The target is glutathione-dependent peroxiredoxin.

Target sequence: MIKVGDKIPAISLKQMTAAGPTDVPLADYCAGRKVVIFALPGAFTPTCSETHVPSFIDKAKALRDKGVAAVACVSTSDFFVMNAWGKSLGTGDSVDMLADGNHEYTRAAGMTLDLSAVGLGERSQRYVMVLDDGVVTYLAVEEDAGSATVSTADAVLEQL

Starting minibinder: SRLEREIRRRMRELEREVAKGDPDRERINRLWFRLFRLLLRLARAREEEVRRNGGSPYPGPGSREIRRMERLIREVQRLLMMVAYEYQF

Predicted starting complex, target first:
Amino acid sequence: MIKVGDKIPAISLKQMTAAGPTDVPLADYCAGRKVVIFALPGAFTPTCSETHVPSFIDKAKALRDKGVAAVACVSTSDFFVMNAWGKSLGTGDSVDMLADGNHEYTRAAGMTLDLSAVGLGERSQRYVMVLDDGVVTYLAVEEDAGSATVSTADAVLEQL
Amino acid sequence: SRLEREIRRRMRELEREVAKGDPDRERINRLWFRLFRLLLRLARAREEEVRRNGGSPYPGPGSREIRRMERLIREVQRLLMMVAYEYQF
């Protein structure tokens, strides 16, 4: 499992843009700046939609004021799903909706959550991290992924 | 079995919490994941019983046990899915 002091895996995620889907190499995304990455079990689910993503939307200015250049939401949903979900939540420029549809990053980070027994397949755990130039400086992982407590934007702001 | 009894106990706890007028979502989350981990244990126990039954759920001396475990697995899955619809993730 990824930990404080580790470099983010050199893996690309997907993002839907106005010009269509594009690759987002995580090393480049994080290079030379402070970034917050949070991850969750999936698009269109209750806690993700009602609490977790909205906390980052609501605190977008506060995070920028603390030097955060970008905030990314990661899930194992594909880029079609992540794009539609971001629009439904009104993420705009406040949160980049990044798709790990092949699960490559989530597996490499050691952050999988296997929900196949209840028909949800392989998902991501719920966590948040702060990175400086791609190096993890803060990480909080939810013990039980159904709740967003230690992984919220307010929890991150206390660490900045 | 002990595992099956524990599972039914945890199912009742989760059902009772969800039925409250003002359910505690954090308690639901903890109960949900506790029951989920027990479900994984039951699935492994069923797989082991299939191995003991010659690699097949039928026919054999363990086929009744296997069917009982499969029924409970389905019951637990249904409860977890219904609760997840309203409260999880």
């Amino acid at each position: 499992m990824i930990k404080v002091g580790d470099k983010i895996p050199a893996i690309s995620l997907k993002q839907m843009t106005a010009a269509g889907p594009t690759d987002v190499p995580l090393a480049d995304y994080c290079a030379g700046r402070k970034v917050v990455i949070f991850a969750l079990p999936g698009a269109f689910t209750p806690t993700c939609s009602e609490t977790h993503v909205p906390s980052f939307i609501d605190k977008a200015k506060a995070l920028r004021d603390k030097g955060v250049a970008a905030v990314a939401c990661v899930s194992t949903s594909d880029f079609f799903v992540m794009n539609a979900w971001g629009k439904s939540l009104g993420t705009g420029d406040s949160v980049d909706m990044l798709a790990d549809g092949n699960h490559e990053y989530t597996r490499a980070a050691g952050m999988t959550l296997d929900l196949s027994a209840v028909g949800l397949g392989e998902r991501s755990q719920r966590y948040v991290m702060v990175l400086d130039d791609g190096v993890v400086t803060y990480l909080a992982v939810e013990e039980d992924a159904g709740s967003a407590t230690v992984s919220t934007a307010d929890a991150v702001l206390e660490q900045l | 079995s002990r595992l099956e009894r524990e599972i039914r106990r945890r199912m009742r706890e989760l059902e009772r919490e969800v039925a409250k007028g003002d359910p505690d979502r954090e308690r639901i989350n903890r109960l949900w994941f506790r029951l989920f981990r027990l479900l994984l244990r039951l699935a492994r126990a069923r797989e082991e019983e299939v191995r003991r039954n010659g690699g097949s759920p039928y026919p054999g001396p363990g086929s009744r046990e296997i069917r009982r475990m499969e029924r409970l697995i389905r019951e637990v899955q249904r409860l977890l899915m219904m609760v997840a619809y309203e409260y999880q993730f």

All structures and binding outcomes here are computer predictions, not measurements.

## Round 1: G62S

The binder's G62, in helix 3, makes no lasting contact with the target. Mutating it to serine is predicted to be advantageous, and G62S enters the baseline. Serine makes no lasting contact either, so the interface doesn't explain the gain. Replacing a flexible glycine may steady the helix.

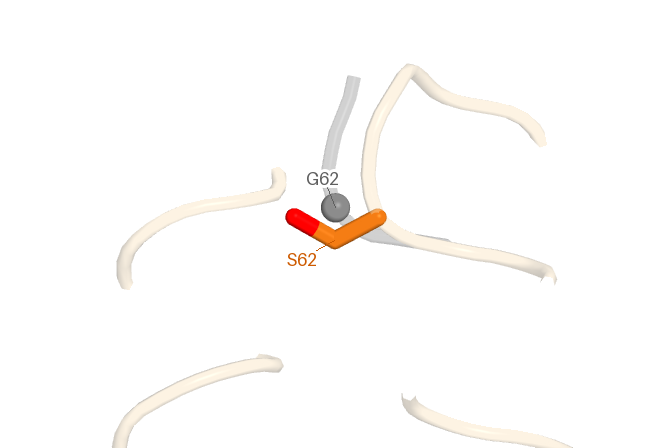
G62S, with the old residue in gray and the new in orange; target residues, otherwise blue, are too distant to appear. In every panel, a dashed line is a polar contact in that particular model; the text counts only contacts that most of the models share.

## Round 2: F33Y

F33, in the binder's helix 2, rests against target D144 and A145. Tyrosine here is predicted to be severely damaging, so phenylalanine stays. No reliable binding arrangement emerges, perhaps because the site is too closely fitted to accept an extra hydroxyl.

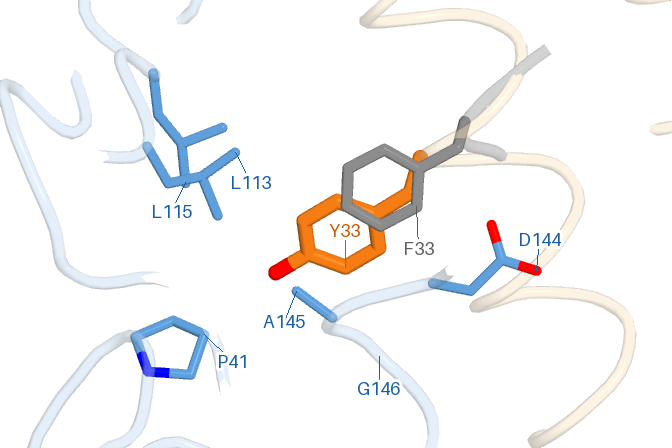
F33Y among target P41, L113, L115, D144, A145 and G146.

## Round 3: A43M

Further along helix 2, the binder's A43 has no consistent target partner. Methionine is predicted to be tolerated, with binding essentially unchanged, and is not adopted. It reaches target A117, but binder N29 loses its hydrogen bond and packing with target D144, so the effects may cancel.

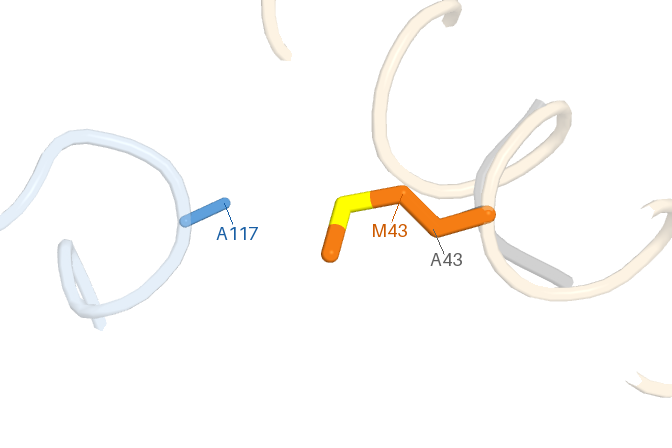
A43M beside target A117.

## Round 4: F33H

Histidine replaces the binder's F33, which lies against target D144 and A145. The mutation is predicted to be highly damaging and is dropped. The model cannot place the binder with confidence; a smaller, more polar ring probably fails to reproduce phenylalanine's packing.

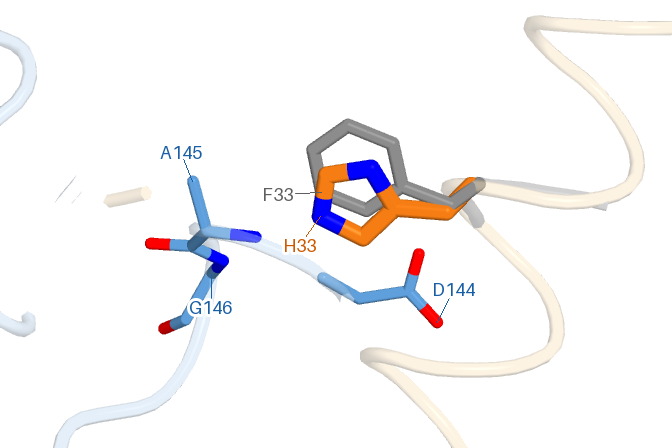
F33H overlaid on the baseline pose, with target D144, A145 and G146.

## Round 5: R37H and F89Q

The binder's R37, in helix 2, forms a salt bridge with target D144. Its terminal residue, F89, nestles among target P41, T45, L115, L120, A145 and G146, and makes backbone hydrogen bonds to target T45, T47, C48 and R126.

Together, the mutations are predicted to be severely damaging, and neither is kept. The binding mode becomes uncertain. Losing the positive charge, the aromatic ring or both could be responsible.

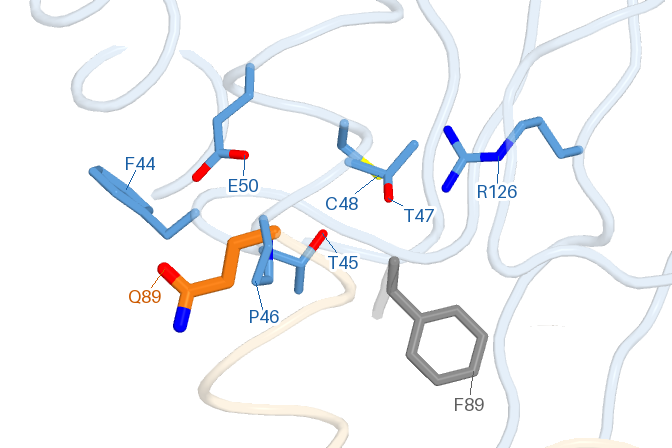
F89Q overlaid on the baseline pose, near target T45, P46, T47, C48 and R126.

## Round 6: R25H and A84Y

In the binder, R25 of helix 2 pairs with target E50, while A84 of helix 3 grazes target P46. This combination is predicted to be very damaging, and the baseline stands. No convincing complex results. Histidine may give up the salt bridge and tyrosine may crowd the target, but their effects cannot be separated.

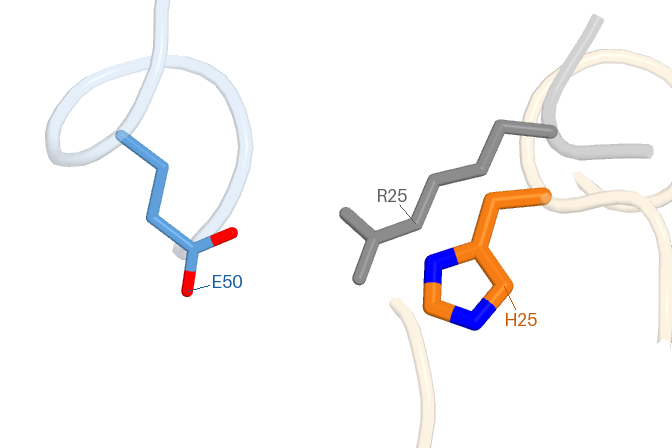
R25H beside target E50.

## Round 7: R25K

Lysine takes the place of binder R25, the salt-bridge partner of target E50. The swap is predicted to be damaging, so arginine remains. Lysine still forms the bridge, which suggests that charge is only part of the story: arginine's reach and broader hydrogen-bonding group may matter too.

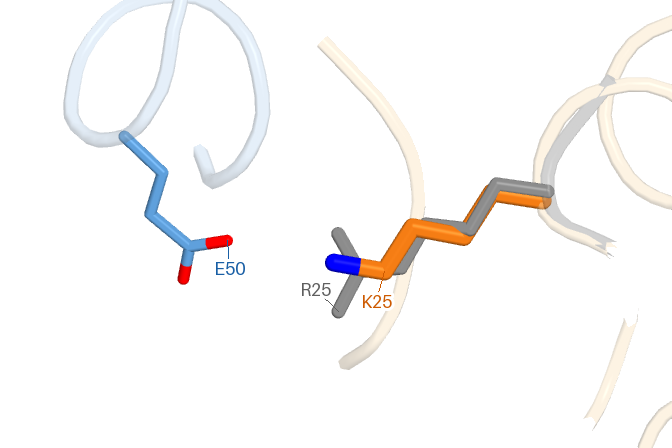
R25K beside target E50.

## Round 8: Y85A

The binder's Y85, in helix 3, only brushes target P46. Alanine is predicted to be advantageous, and Y85A joins G62S in the baseline. The same light contact persists, leaving the gain unexplained by contacts. One possibility is that alanine's strong helical preference steadies the end of the helix.

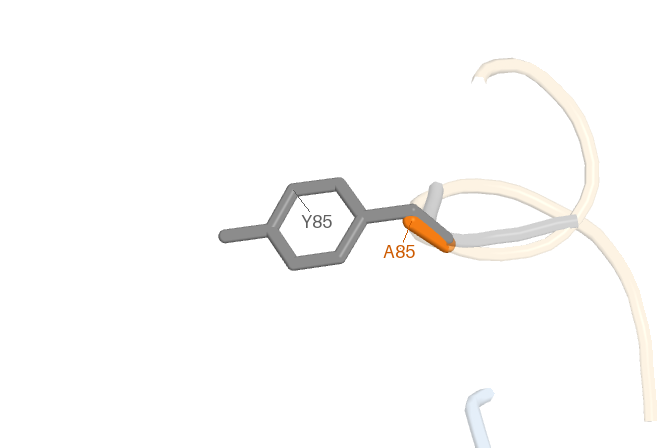
Y85A, with no target residue near enough to show.

## Round 9: F33Y

On the updated baseline, tyrosine again replaces binder F33, still set against target D144 and A145. It is predicted to be severely damaging here too, and is discarded. The binder's placement is once more unreliable, suggesting a local problem with the hydroxyl that Y85A does not relieve.

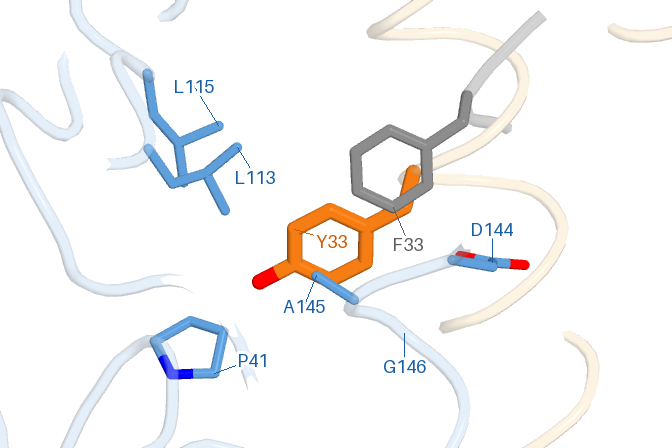
F33Y with target P41, L113, L115, D144, A145 and G146.

## Round 10: L39R and Y87I

Binder L39, in helix 2, skims target A117 and V118, and binder Y87, in helix 3, hydrogen-bonds through its backbone to target T47. The pair is predicted to be highly damaging and is left behind. The model settles on no trustworthy arrangement. Arginine may put charge beside a nonpolar patch, or branched isoleucine may disturb the backbone.

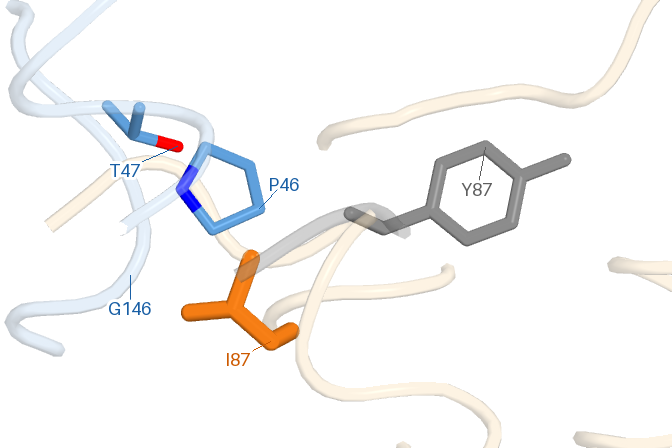
Y87I overlaid on the baseline pose, with target P46, T47 and G146.

## Round 11: F33L

This round puts leucine at binder F33, opposite target D144 and A145. Predicted to be severely damaging, it is not retained, and the binding mode is again unresolved. Hydrophobicity alone seems insufficient. Taken with tyrosine and histidine, leucine points to a need for a flat, nonpolar ring of phenylalanine's size.

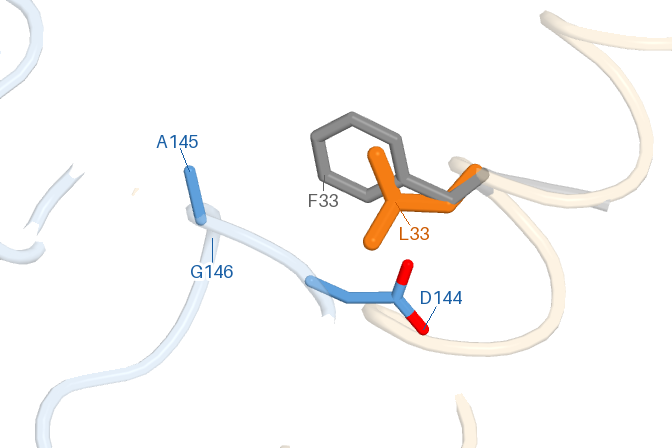
F33L overlaid on the baseline pose, with target D144, A145 and G146.

## Round 12: N29S

The binder's N29, in helix 2, sits against target D144 and G146, hydrogen-bonding to both backbones and to target S147. Serine is predicted to be very damaging, so asparagine stays.

The binder shifts, and S29 bonds to target T47 instead. Binder R25, E26 and R30 pick up contacts with target E50, T51 and S147, respectively. However, binder F33 leaves target D144, and F89 loses its packing with target P41 and its hydrogen bond to T45. Serine is probably too short to maintain the original network.

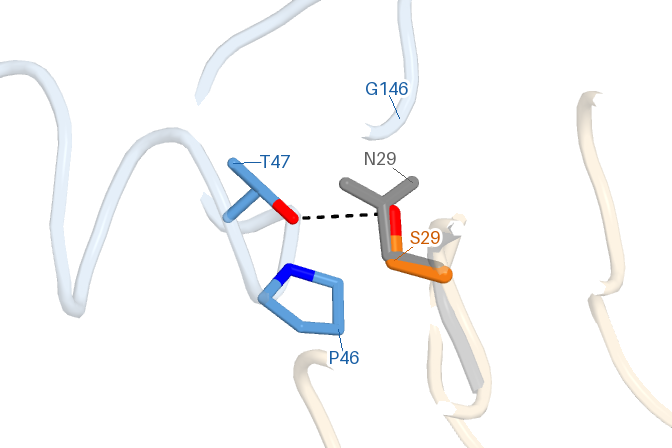
N29S with target P46, T47 and G146, the baseline binder overlaid on the new pose.

## Round 13: E26N and Q77S

Binder E26, in helix 2, hydrogen-bonds to target S147, while Q77, in helix 3, bonds to the backbone of target A117. Changing both is predicted to be severely damaging, and the baseline holds. There is no dependable structure to inspect. Both replacements are shorter and may miss their partners, though neither is tested alone.

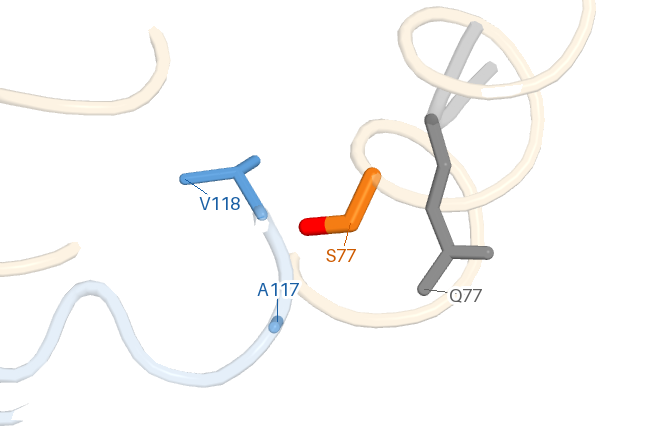
Q77S near target A117 and V118.

## Round 14: W32F and N53S

Both positions lie in the binder's helix 2, where W32 leans on target V118 and N53 has no regular target contact. The double mutation is predicted to be highly damaging and is set aside. Neither new residue holds a contact, and binder N29 loses its hydrogen bond to target D144. Shrinking the tryptophan is a plausible cause, but N53S could contribute.

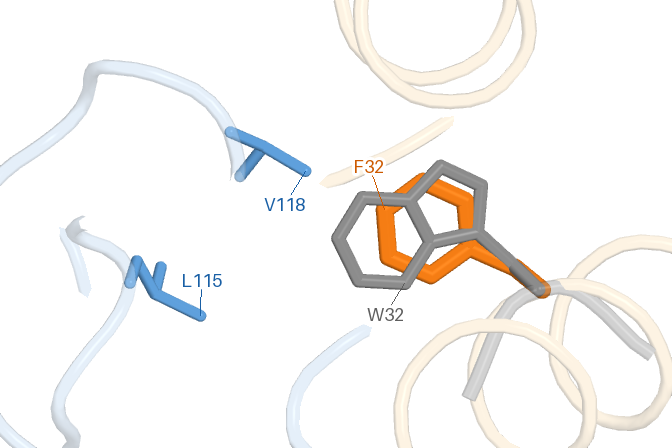
W32F near target L115 and V118.

## Round 15: F89V

Valine replaces the binder's terminal F89, which fits among target P41, T45, L115, L120, A145 and G146. This is predicted to be severely damaging, and F89 is retained. The binder has no well-defined placement, probably because valine is too small to fill the ring's space.

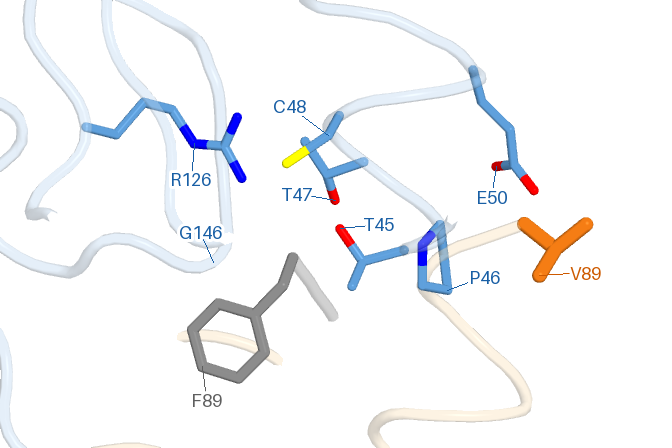
F89V overlaid on the baseline pose, near target T45, T47, C48, R126 and G146.

## Round 16: P61R

P61 sits in a binder loop without a stable target contact. Arginine is predicted to be tolerated, making little difference, and the baseline keeps proline. The new side chain finds no steady partner either, which likely accounts for the neutral result.

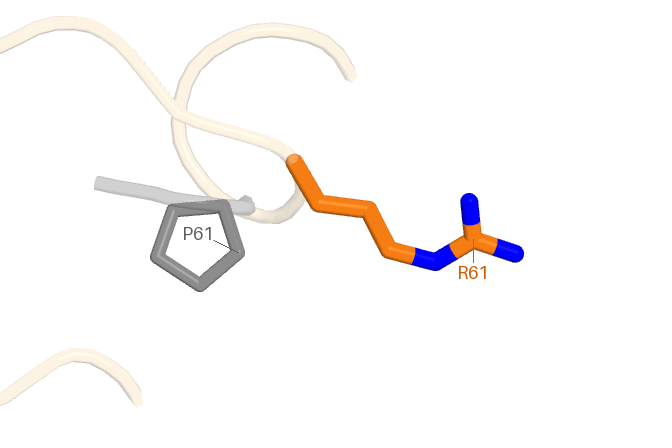
P61R, with no target residue close enough to show.

## Round 17: F89Y

Tyrosine adds a hydroxyl to binder F89, in the pocket that includes target P41, L115 and A145. The addition is predicted to be very damaging and is rejected. No reliable complex emerges. Alongside the valine and glutamine variants, this suggests that the pocket selects for both size and nonpolar character.

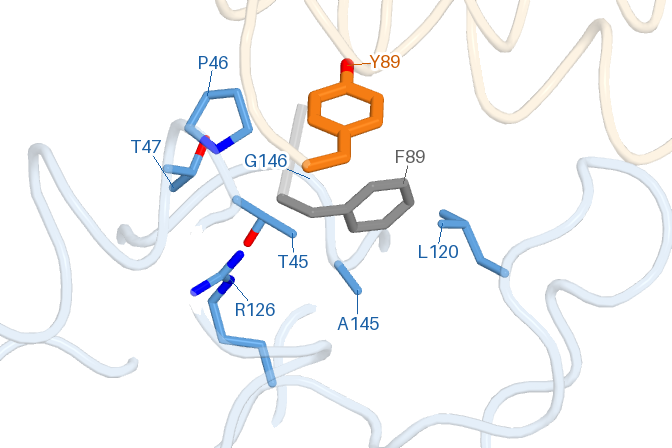
F89Y overlaid on the baseline pose, near target T45, L120, R126, A145 and G146.

## Round 18: A43M and Q88L

Binder A43, in helix 2, lacks a steady target contact, while Q88, in the binder's tail, lightly touches target T45, P46, T47 and G146. The pair is predicted to be advantageous, and both enter the baseline.

M43 meets target A117, and L88 settles against target G146. Binder F89 trades its backbone hydrogen bond to target T47 for one to G146, and stops packing against target L120. A43M alone is neutral on an earlier baseline, so leucine may help by reseating the tail, but Q88L is never tested by itself.

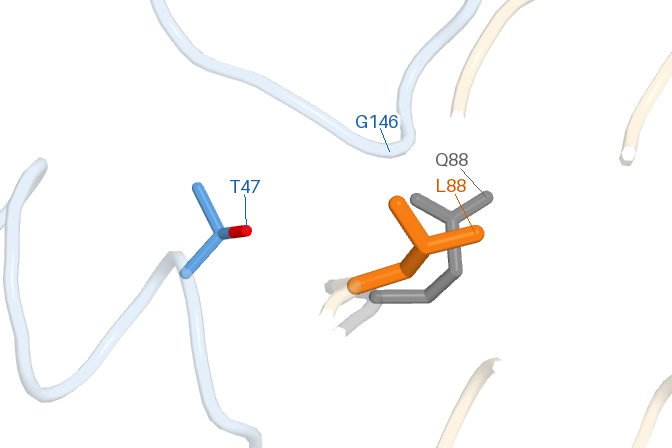
Q88L near target T47 and G146.

## The final design

The best design carries A43M, G62S, Y85A and Q88L. It is predicted to bind far better than the starting minibinder, with a confidently modelled interface.

Final sequence: SRLEREIRRRMRELEREVAKGDPDRERINRLWFRLFRLLLRLMRAREEEVRRNGGSPYPGPSSREIRRMERLIREVQRLLMMVAAEYLF

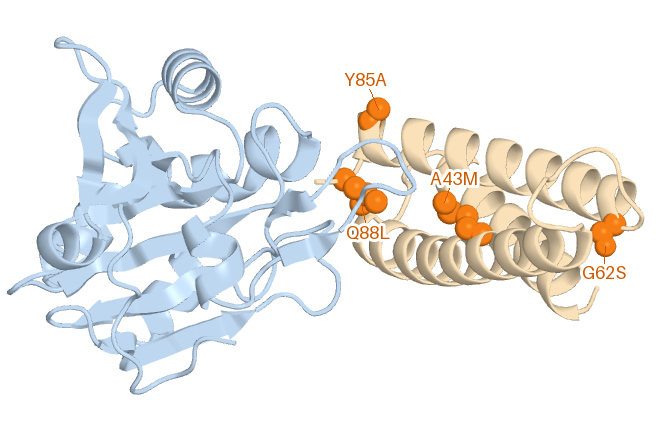
The final complex, with the target in pale blue, the binder in pale orange and the mutated side chains as orange spheres.

## What this target wants

The predictions favor phenylalanine at binder positions 33 and 89. F33 lies against target D144 and A145, while F89 fills the pocket around target P41 and L115 and offers backbone hydrogen bonds to target T45, C48, R126 and G146. Smaller or more polar replacements are disfavored at both, even tyrosine.

The target's nonpolar patch of L115, A117 and V118 is covered by hydrophobic binder side chains: W32, F36, M43, L80 and M81. Of these, F36, L80 and M81 are never varied, so their roles rest on modelled contacts alone.

Among polar contacts, the predictions prefer binder asparagine at 29, for the target loop from D144 to S147, and arginine at 25, for target E50. Binder E26, R37 and Q77, which reach target S147, D144 and A117 respectively, also look worth keeping, though the evidence comes from paired mutations.

Overall, the predictions favor keeping the two phenylalanines and avoiding shorter polar side chains at the interface. The modelled gains lie outside that core, with binder serine at 62, alanine at 85, and methionine at 43 together with leucine at 88.